# Tuning a nanobody against a small nuclear ribonucleoprotein

The target is a small nuclear ribonucleoprotein from Thermoproteaceae.

Target sequence: MSNKAQQLKLPSPLKVLSKMVNKVVVARLKGDVVVRGILSIYDSCMNLVLDEAEELDKNGATKMKYGRILIRGSQIIYISSEEAAA

Starting nanobody, numbered sequentially rather than by an antibody scheme: EVQLVESGGRLVRTGGSLRLSCAASGFTESIFLAGWFRQAPGKEREVVAAIFVGTGTAWHADSVKGRFTISRDNAKNTVYLQMNSLKPEDTAVYYCAADDDGIVRLRRLDYWGQGTQVTVSS

Backbone model:
Amino acid sequence: MSNKAQQLKLPSPLKVLSKMVNKVVVARLKGDVVVRGILSIYDSCMNLVLDEAEELDKNGATKMKYGRILIRGSQIIYISSEEAAA
Amino acid sequence: EVQLVESGGRLVRTGGSLRLSCAASGFTESIFLAGWFRQAPGKEREVVAAIFVGTGTAWHADSVKGRFTISRDNAKNTVYLQMNSLKPEDTAVYYCAADDDGIVRLRRLDYWGQGTQVTVSS
Repeated sequence: MSNKAQQLKLPSPLKVLSKMVNKVVVARLKGDVVVRGILSIYDSCMNLVLDEAEELDKNGATKMKYGRILIRGSQIIYISSEEAAA
Repeated sequence: EVQLVESGGRLVRTGGSLRLSCAASGFTESIFLAGWFRQAPGKEREVVAAIFVGTGTAWHADSVKGRFTISRDNAKNTVYLQMNSLKPEDTAVYYCAADDDGIVRLRRLDYWGQGTQVTVSS
């Protein structure tokens, strides 16, 4: 064991995703696309199923409502849980 | 030219089993998503199951969970729907659909097959 970055308790992307299942997430995708939805399924390649998904504009307002979408993991720049009060 | 061809639909008795196949051809990119949909007379088309083709991760509608299984054989470019414990309410035209885009709306897949009739008798 050492004091490298991994020892600073930085979890793997898949471990982070596992904690976001059934929560609202925001994903920034290639092409300046931002999507917000409920993460229902993810896999080892970070493919995602989002329920009640919406595309957001640059101000964070709803640009388009998608319903359920499926996102190829290679499209994801980053993903985070929406920081509403838990 | 992209083509999806379903096969295997037929008349079966309640409690029976059936496997549907969907052969895909003409894709220039790897298929990202494939799925099975069904439409009963007088009803809207509904999703039955979907699969991320590259990883095999699958999703099934609640109405068929535990009875139907979607799978794929990437060497044959084919997607399957194994249907067990069939009920009369499973009677419908079953459609295969697929998409190779990186962001896909499940209700608006780009490529669709012609449909195959499944009829479940009492």

All structures and effects described here are computed predictions, with no experimental measurement behind them.

## CDR3 and the CDR2 threonines

Do D100R and R107D together reduce predicted binding? No, they increase it, and this variant becomes the running best. In the binder's CDR3 loop, Asp100 makes a backbone hydrogen bond to target Arg72, which the new Arg100 only grazes. Position 107 has no lasting contact either way, while binder Ile103 gains one with target Gln75. These contacts do not readily explain the gain, and neither substitution can be credited alone.

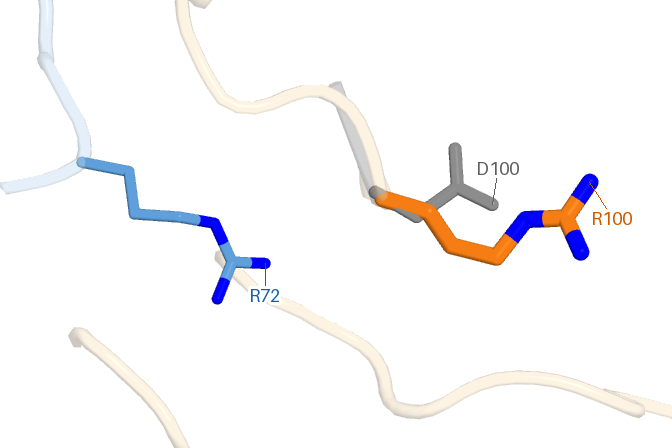
D100R beside target Arg72, with the old side chain in gray, the new one in orange and the target in blue. Only one of the repeated predictions is pictured each time, with dashes for its possible hydrogen bonds; the text counts only contacts that most of the models share.

Is T55S bad news for binding? Yes, predicted binding suffers. In CDR2, serine keeps Thr55's hydrogen bond to target Asp43 but no longer nestles against Asp43 and Cys45, and binder Ile103 loses touch with target Gln75. Threonine's extra methyl group probably supplies useful packing, and Thr55 stays.

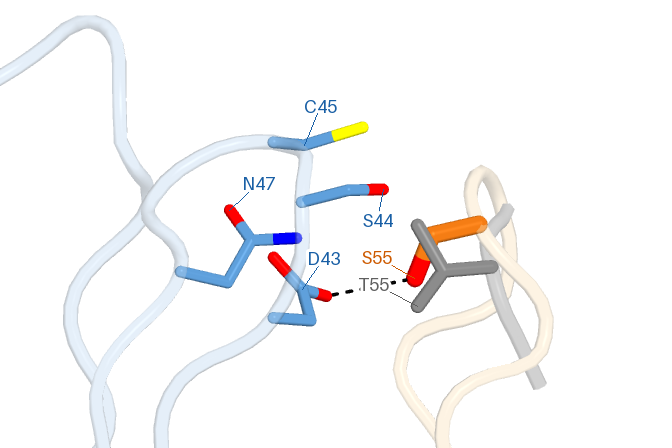
T55S among target Asp43, Ser44, Cys45 and Asn47.

## CDR1 and CDR3 along target Tyr66 to Gln75

Suppose L33R and R105G are introduced: is binding predicted to drop? Yes, sharply. In the running best, Leu33 of CDR1 rests on target Leu70 and Arg105 of CDR3 on target Tyr66. The variant cannot be placed reliably on the target, so its contacts are unknown. A charge beside a greasy leucine could be costly, as could losing the side chain at 105.

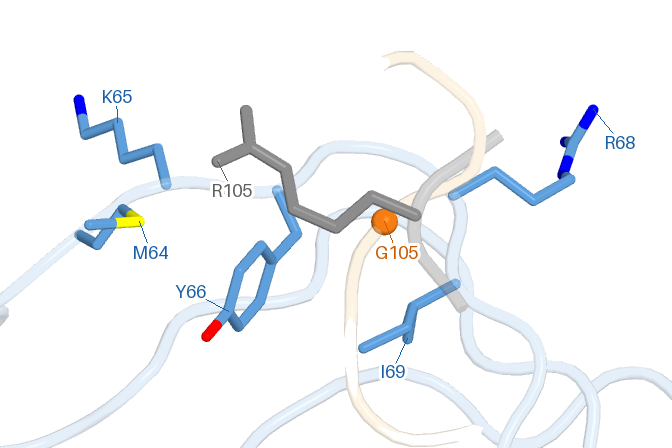
R105G with the target stretch around Tyr66 and Ile69.

Is the pairing of G102R and R105F enhancing, neutral or detrimental for predicted affinity? Strongly detrimental. Beforehand, binder Gly102 bonds backbone to backbone with target Arg72, and Arg105 leans on target Tyr66. Afterward there is no trustworthy model of the complex. Arginine might crowd or repel Arg72, and phenylalanine might fit poorly, but the effects cannot be separated.

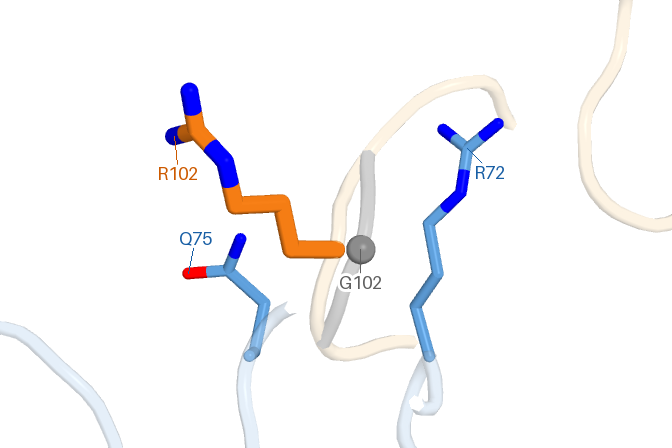
G102R near target Arg72 and Gln75.

Does R105V make this a better binder? No, it is predicted to be about the same, so Arg105 stays. Valine lies against target Tyr66 as arginine does, suggesting that this contact needs neither a long side chain nor a positive charge.

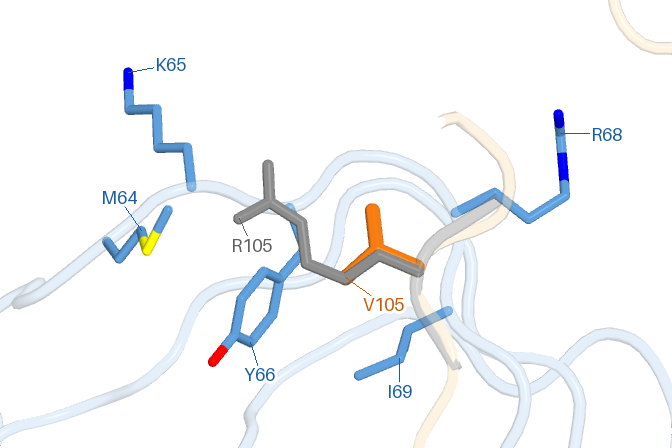
R105V alongside target Met64, Lys65, Tyr66, Arg68 and Ile69.

Does G102S weaken binding? No, it is predicted to strengthen it, and Ser102 joins the running best. Serine preserves glycine's main-chain bond with target Arg72, adds another hydrogen bond to that residue, and tucks against both Arg72 and Gln75. Binder Ile103 meanwhile trades target Gln75 for Ile71. A small polar side chain seems to fill available space without disturbing the backbone pairing.

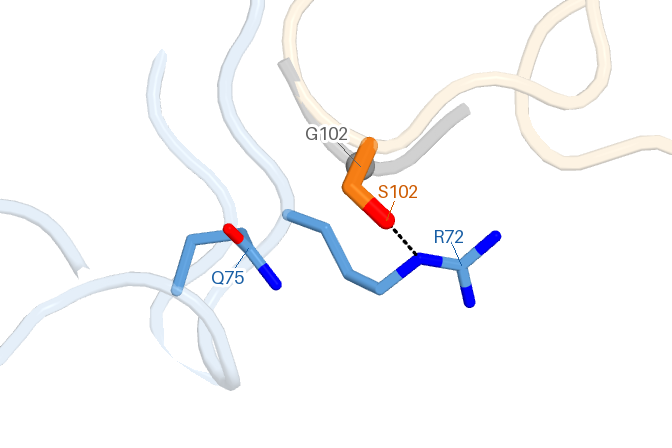
G102S next to target Arg72 and Gln75.

Does R105W spell trouble? Yes, modelled binding suffers badly. Binder Arg105 now touches target Tyr66 and Ile69, and tryptophan touches the same residues, so the contacts do not explain the loss. A bulky, rigid ring may be harder to accommodate than flexible arginine or compact valine.

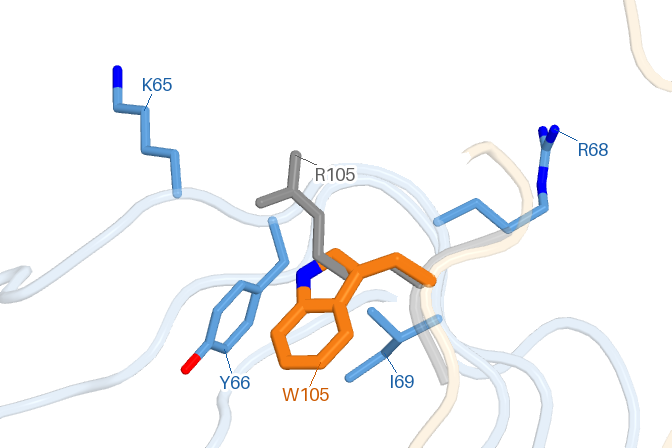
R105W with target Lys65, Tyr66, Arg68 and Ile69.

With R105N and L106V in place, is binding expected to fall? Yes, it is. Binder Asn105 exchanges arginine's packing against target Tyr66 and Ile69 for a hydrogen bond to the Tyr66 backbone. Val106 retains leucine's main-chain bond to target Arg68 and its contacts with Arg68 and Leu70. The new bond may not repay the lost packing, though the shorter valine could also contribute.

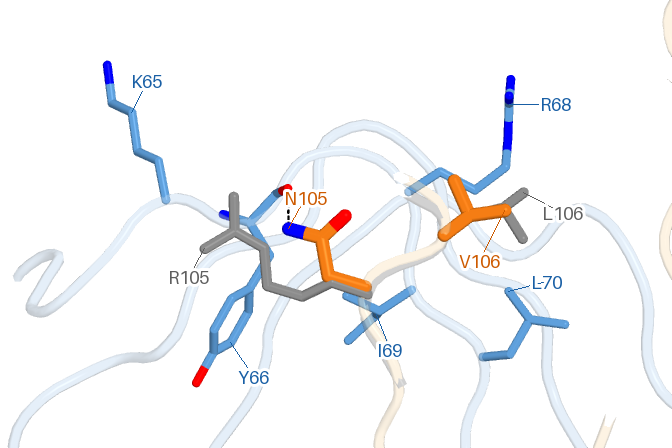
R105N and L106V beside target Tyr66, Arg68, Ile69 and Leu70.

How should R100K with R105L be classed: enhancing, neutral or detrimental? Detrimental to computed affinity. Like the arginines they replace, Lys100 only brushes target Arg72 and Leu105 sits against target Tyr66 and Ile69. The contacts offer no explanation, and both arginines stay.

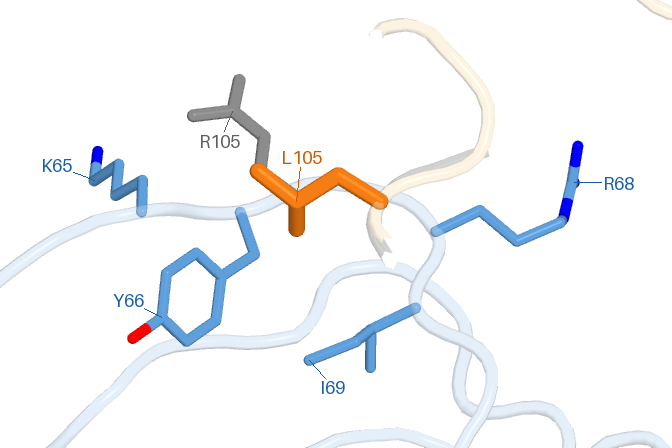
R105L near target Lys65, Tyr66, Arg68 and Ile69.

## Around target Leu70 and Tyr66

Does L33V improve the binder? Yes, by a large predicted margin, and Val33 is carried forward. Both side chains meet target Leu70 from CDR1, and binder Ile103 loses its contact with target Ile71, so the gain is not evident from contacts alone. Perhaps the shorter, branched valine fits Leu70 more comfortably while keeping the patch hydrophobic.

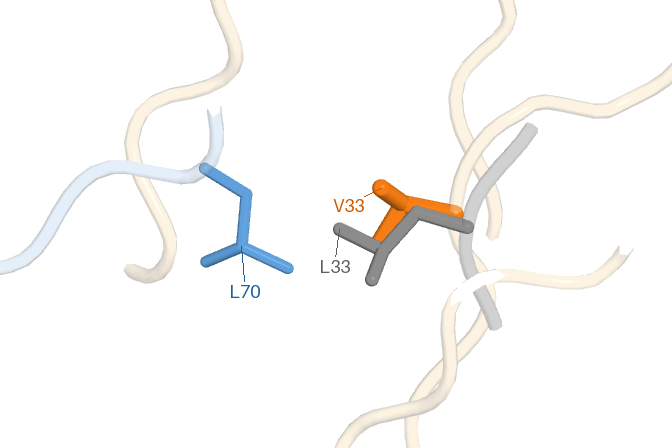
L33V beside target Leu70.

Does D107W reduce binding to the target? Yes, the predicted reduction is large. Asp107 in CDR3 skims target Tyr66, whereas tryptophan finds no stable partner on the target. Over in CDR2, Thr57 loses its hydrogen bond to target Asp43, hinting that the big ring shifts how the binder sits.

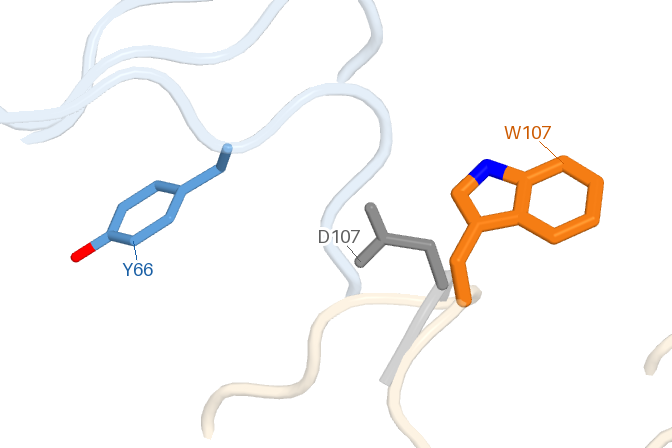
D107W shown with target Tyr66.

Is L106H bad news for the interface? No, predicted binding holds about level, and Leu106 stays. Histidine keeps the main-chain bond to target Arg68 and still presses against Arg68 and Leu70. Binder Phe32, Trp59 and Val104 gain contact with target Leu70, while Trp59 leaves target Arg68. Position 106 may tolerate the change because its hydrogen bond comes from the backbone.

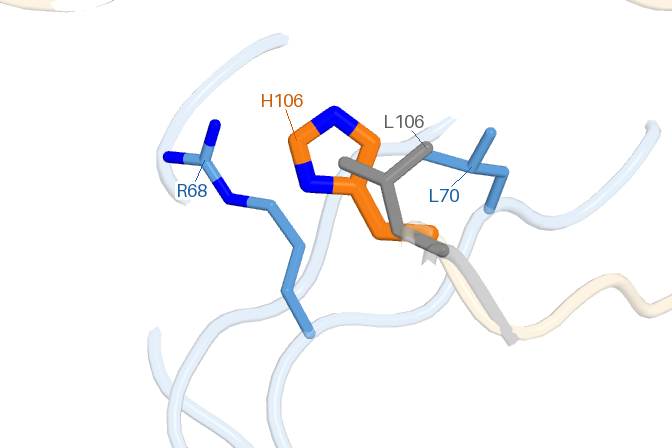
L106H next to target Arg68 and Leu70.

If A50Y and D107K go in together, is binding predicted to drop? No, it stays roughly level, and neither is kept. Ala50 in CDR2 scarcely reaches target Leu70, while tyrosine spreads over Val49, Arg68 and Leu70. Lys107 loses aspartate's faint touch on target Tyr66. Binder Phe32 gains target Leu70, but binder Phe52 and Trp59 lose target Leu48 and Arg68, respectively. The gains and losses may simply cancel.

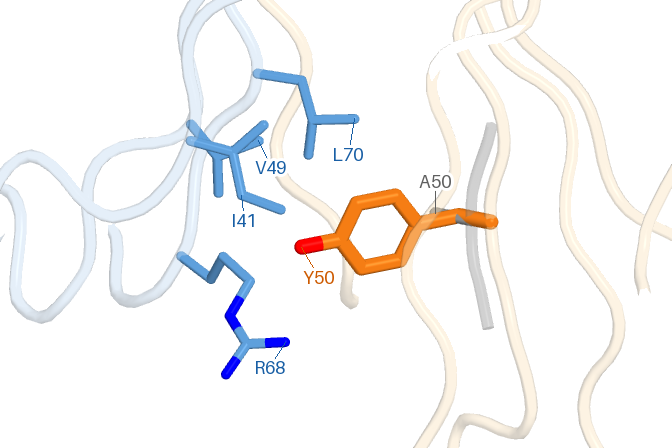
A50Y among target Ile41, Val49, Arg68 and Leu70.

## Around target Asn47 and Asp43

Is F52Q enhancing, neutral or detrimental? Highly detrimental to predicted affinity. Phe52 in CDR2 spans target Asn47, Leu48, Val49 and Leu70, but glutamine reaches only Asn47. Binder Leu106 also loses target Leu70, although Phe32 gains it and Arg105 bonds to the backbone of target Tyr66. A polar amide seems a poor replacement for a broad ring on this largely hydrophobic surface.

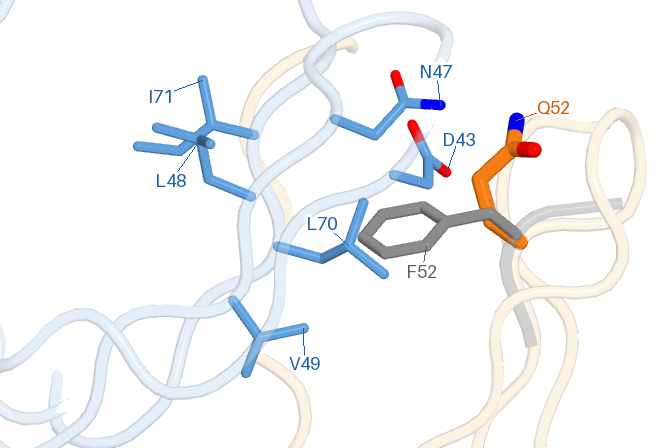
F52Q with target Asn47, Leu48, Val49, Leu70 and their neighbors.

Does F32E make for a better binder? No, it is predicted to make a worse one. Phe32 in CDR1 lies against target Asn47, Ile71 and Arg72. Glutamate keeps only Arg72, forming a salt bridge, while binder Ser102 loses its added hydrogen bond to that arginine. Binder Phe52 and Ile103 pick up target Ile71 and Gln75, respectively. The charge pair apparently cannot make up for the ring and may compete with the serine.

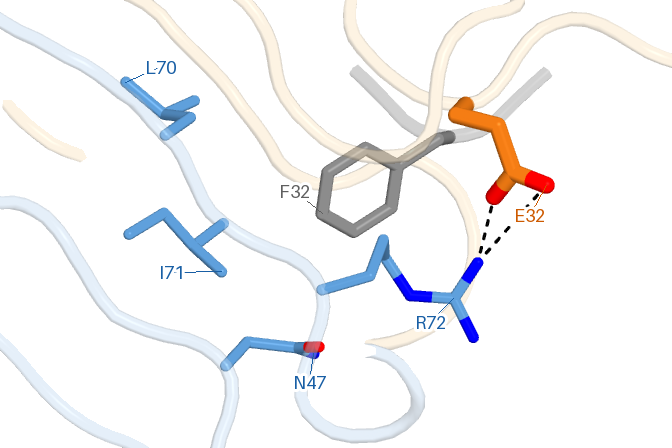
F32E beside target Asn47, Leu70, Ile71 and Arg72.

Do T57N and R105Q lower binding? Yes, computed binding falls steeply. Asn57 in CDR2 still touches target Asp43 but lacks threonine's hydrogen bond to it. Gln105 keeps arginine's contact with target Tyr66, and binder Phe32 gains target Leu70. The missing bond is a plausible cause, though neither substitution is tested alone.

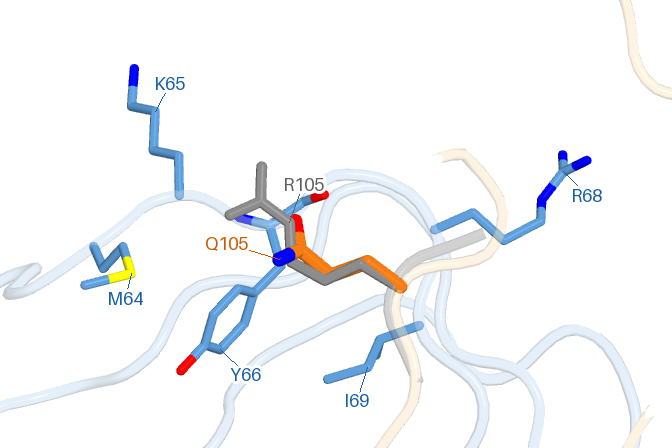
R105Q near target Met64, Lys65, Tyr66, Arg68 and Ile69.

## The whole interface

The best design overall carries L33V, D100R, G102S and R107D. It is predicted to bind far better than the start, with a confidently modelled interface.

Final sequence: EVQLVESGGRLVRTGGSLRLSCAASGFTESIFVAGWFRQAPGKEREVVAAIFVGTGTAWHADSVKGRFTISRDNAKNTVYLQMNSLKPEDTAVYYCAADRDSIVRLDRLDYWGQGTQVTVSS

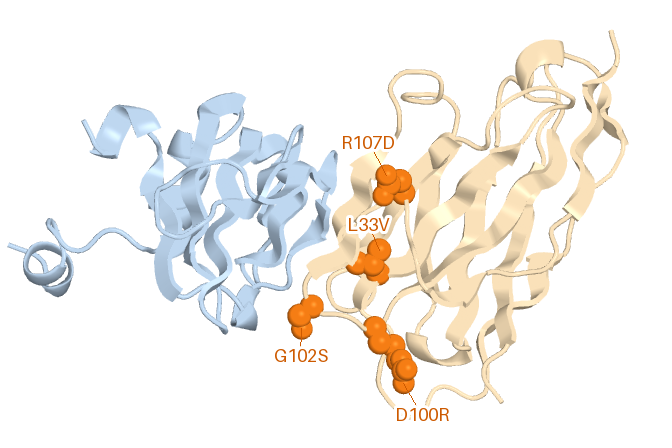
The final complex, with the target in pale blue, the binder in pale orange and side chains that differ from the start as orange spheres.

The predictions favor hydrophobic cover for the target strands around Val49 and Leu70: compact valine at binder position 33 and phenylalanines at 32 and 52. Binder Trp59 also lies on these strands, though it is never varied. Facing target Asp43, they favor threonines at 55 and 57, which offer both hydrogen bonding and packing.

In CDR3, the favored design pairs the backbone of positions 102, 104 and 106 with target Arg72, Leu70 and Arg68, with a small polar serine at 102. Arginine or valine serves at 105, and leucine or histidine at 106. Arg100 and Asp107 improve on the start as a pair, with their separate shares unknown.

The predictions argue against tryptophan at 105 or 107, polar replacements for the phenylalanines at 32 and 52, and trimming Thr55 to serine. Arginine at 33 or 102 and asparagine at 57 are also suspect, although each appears only alongside a substitution at 105.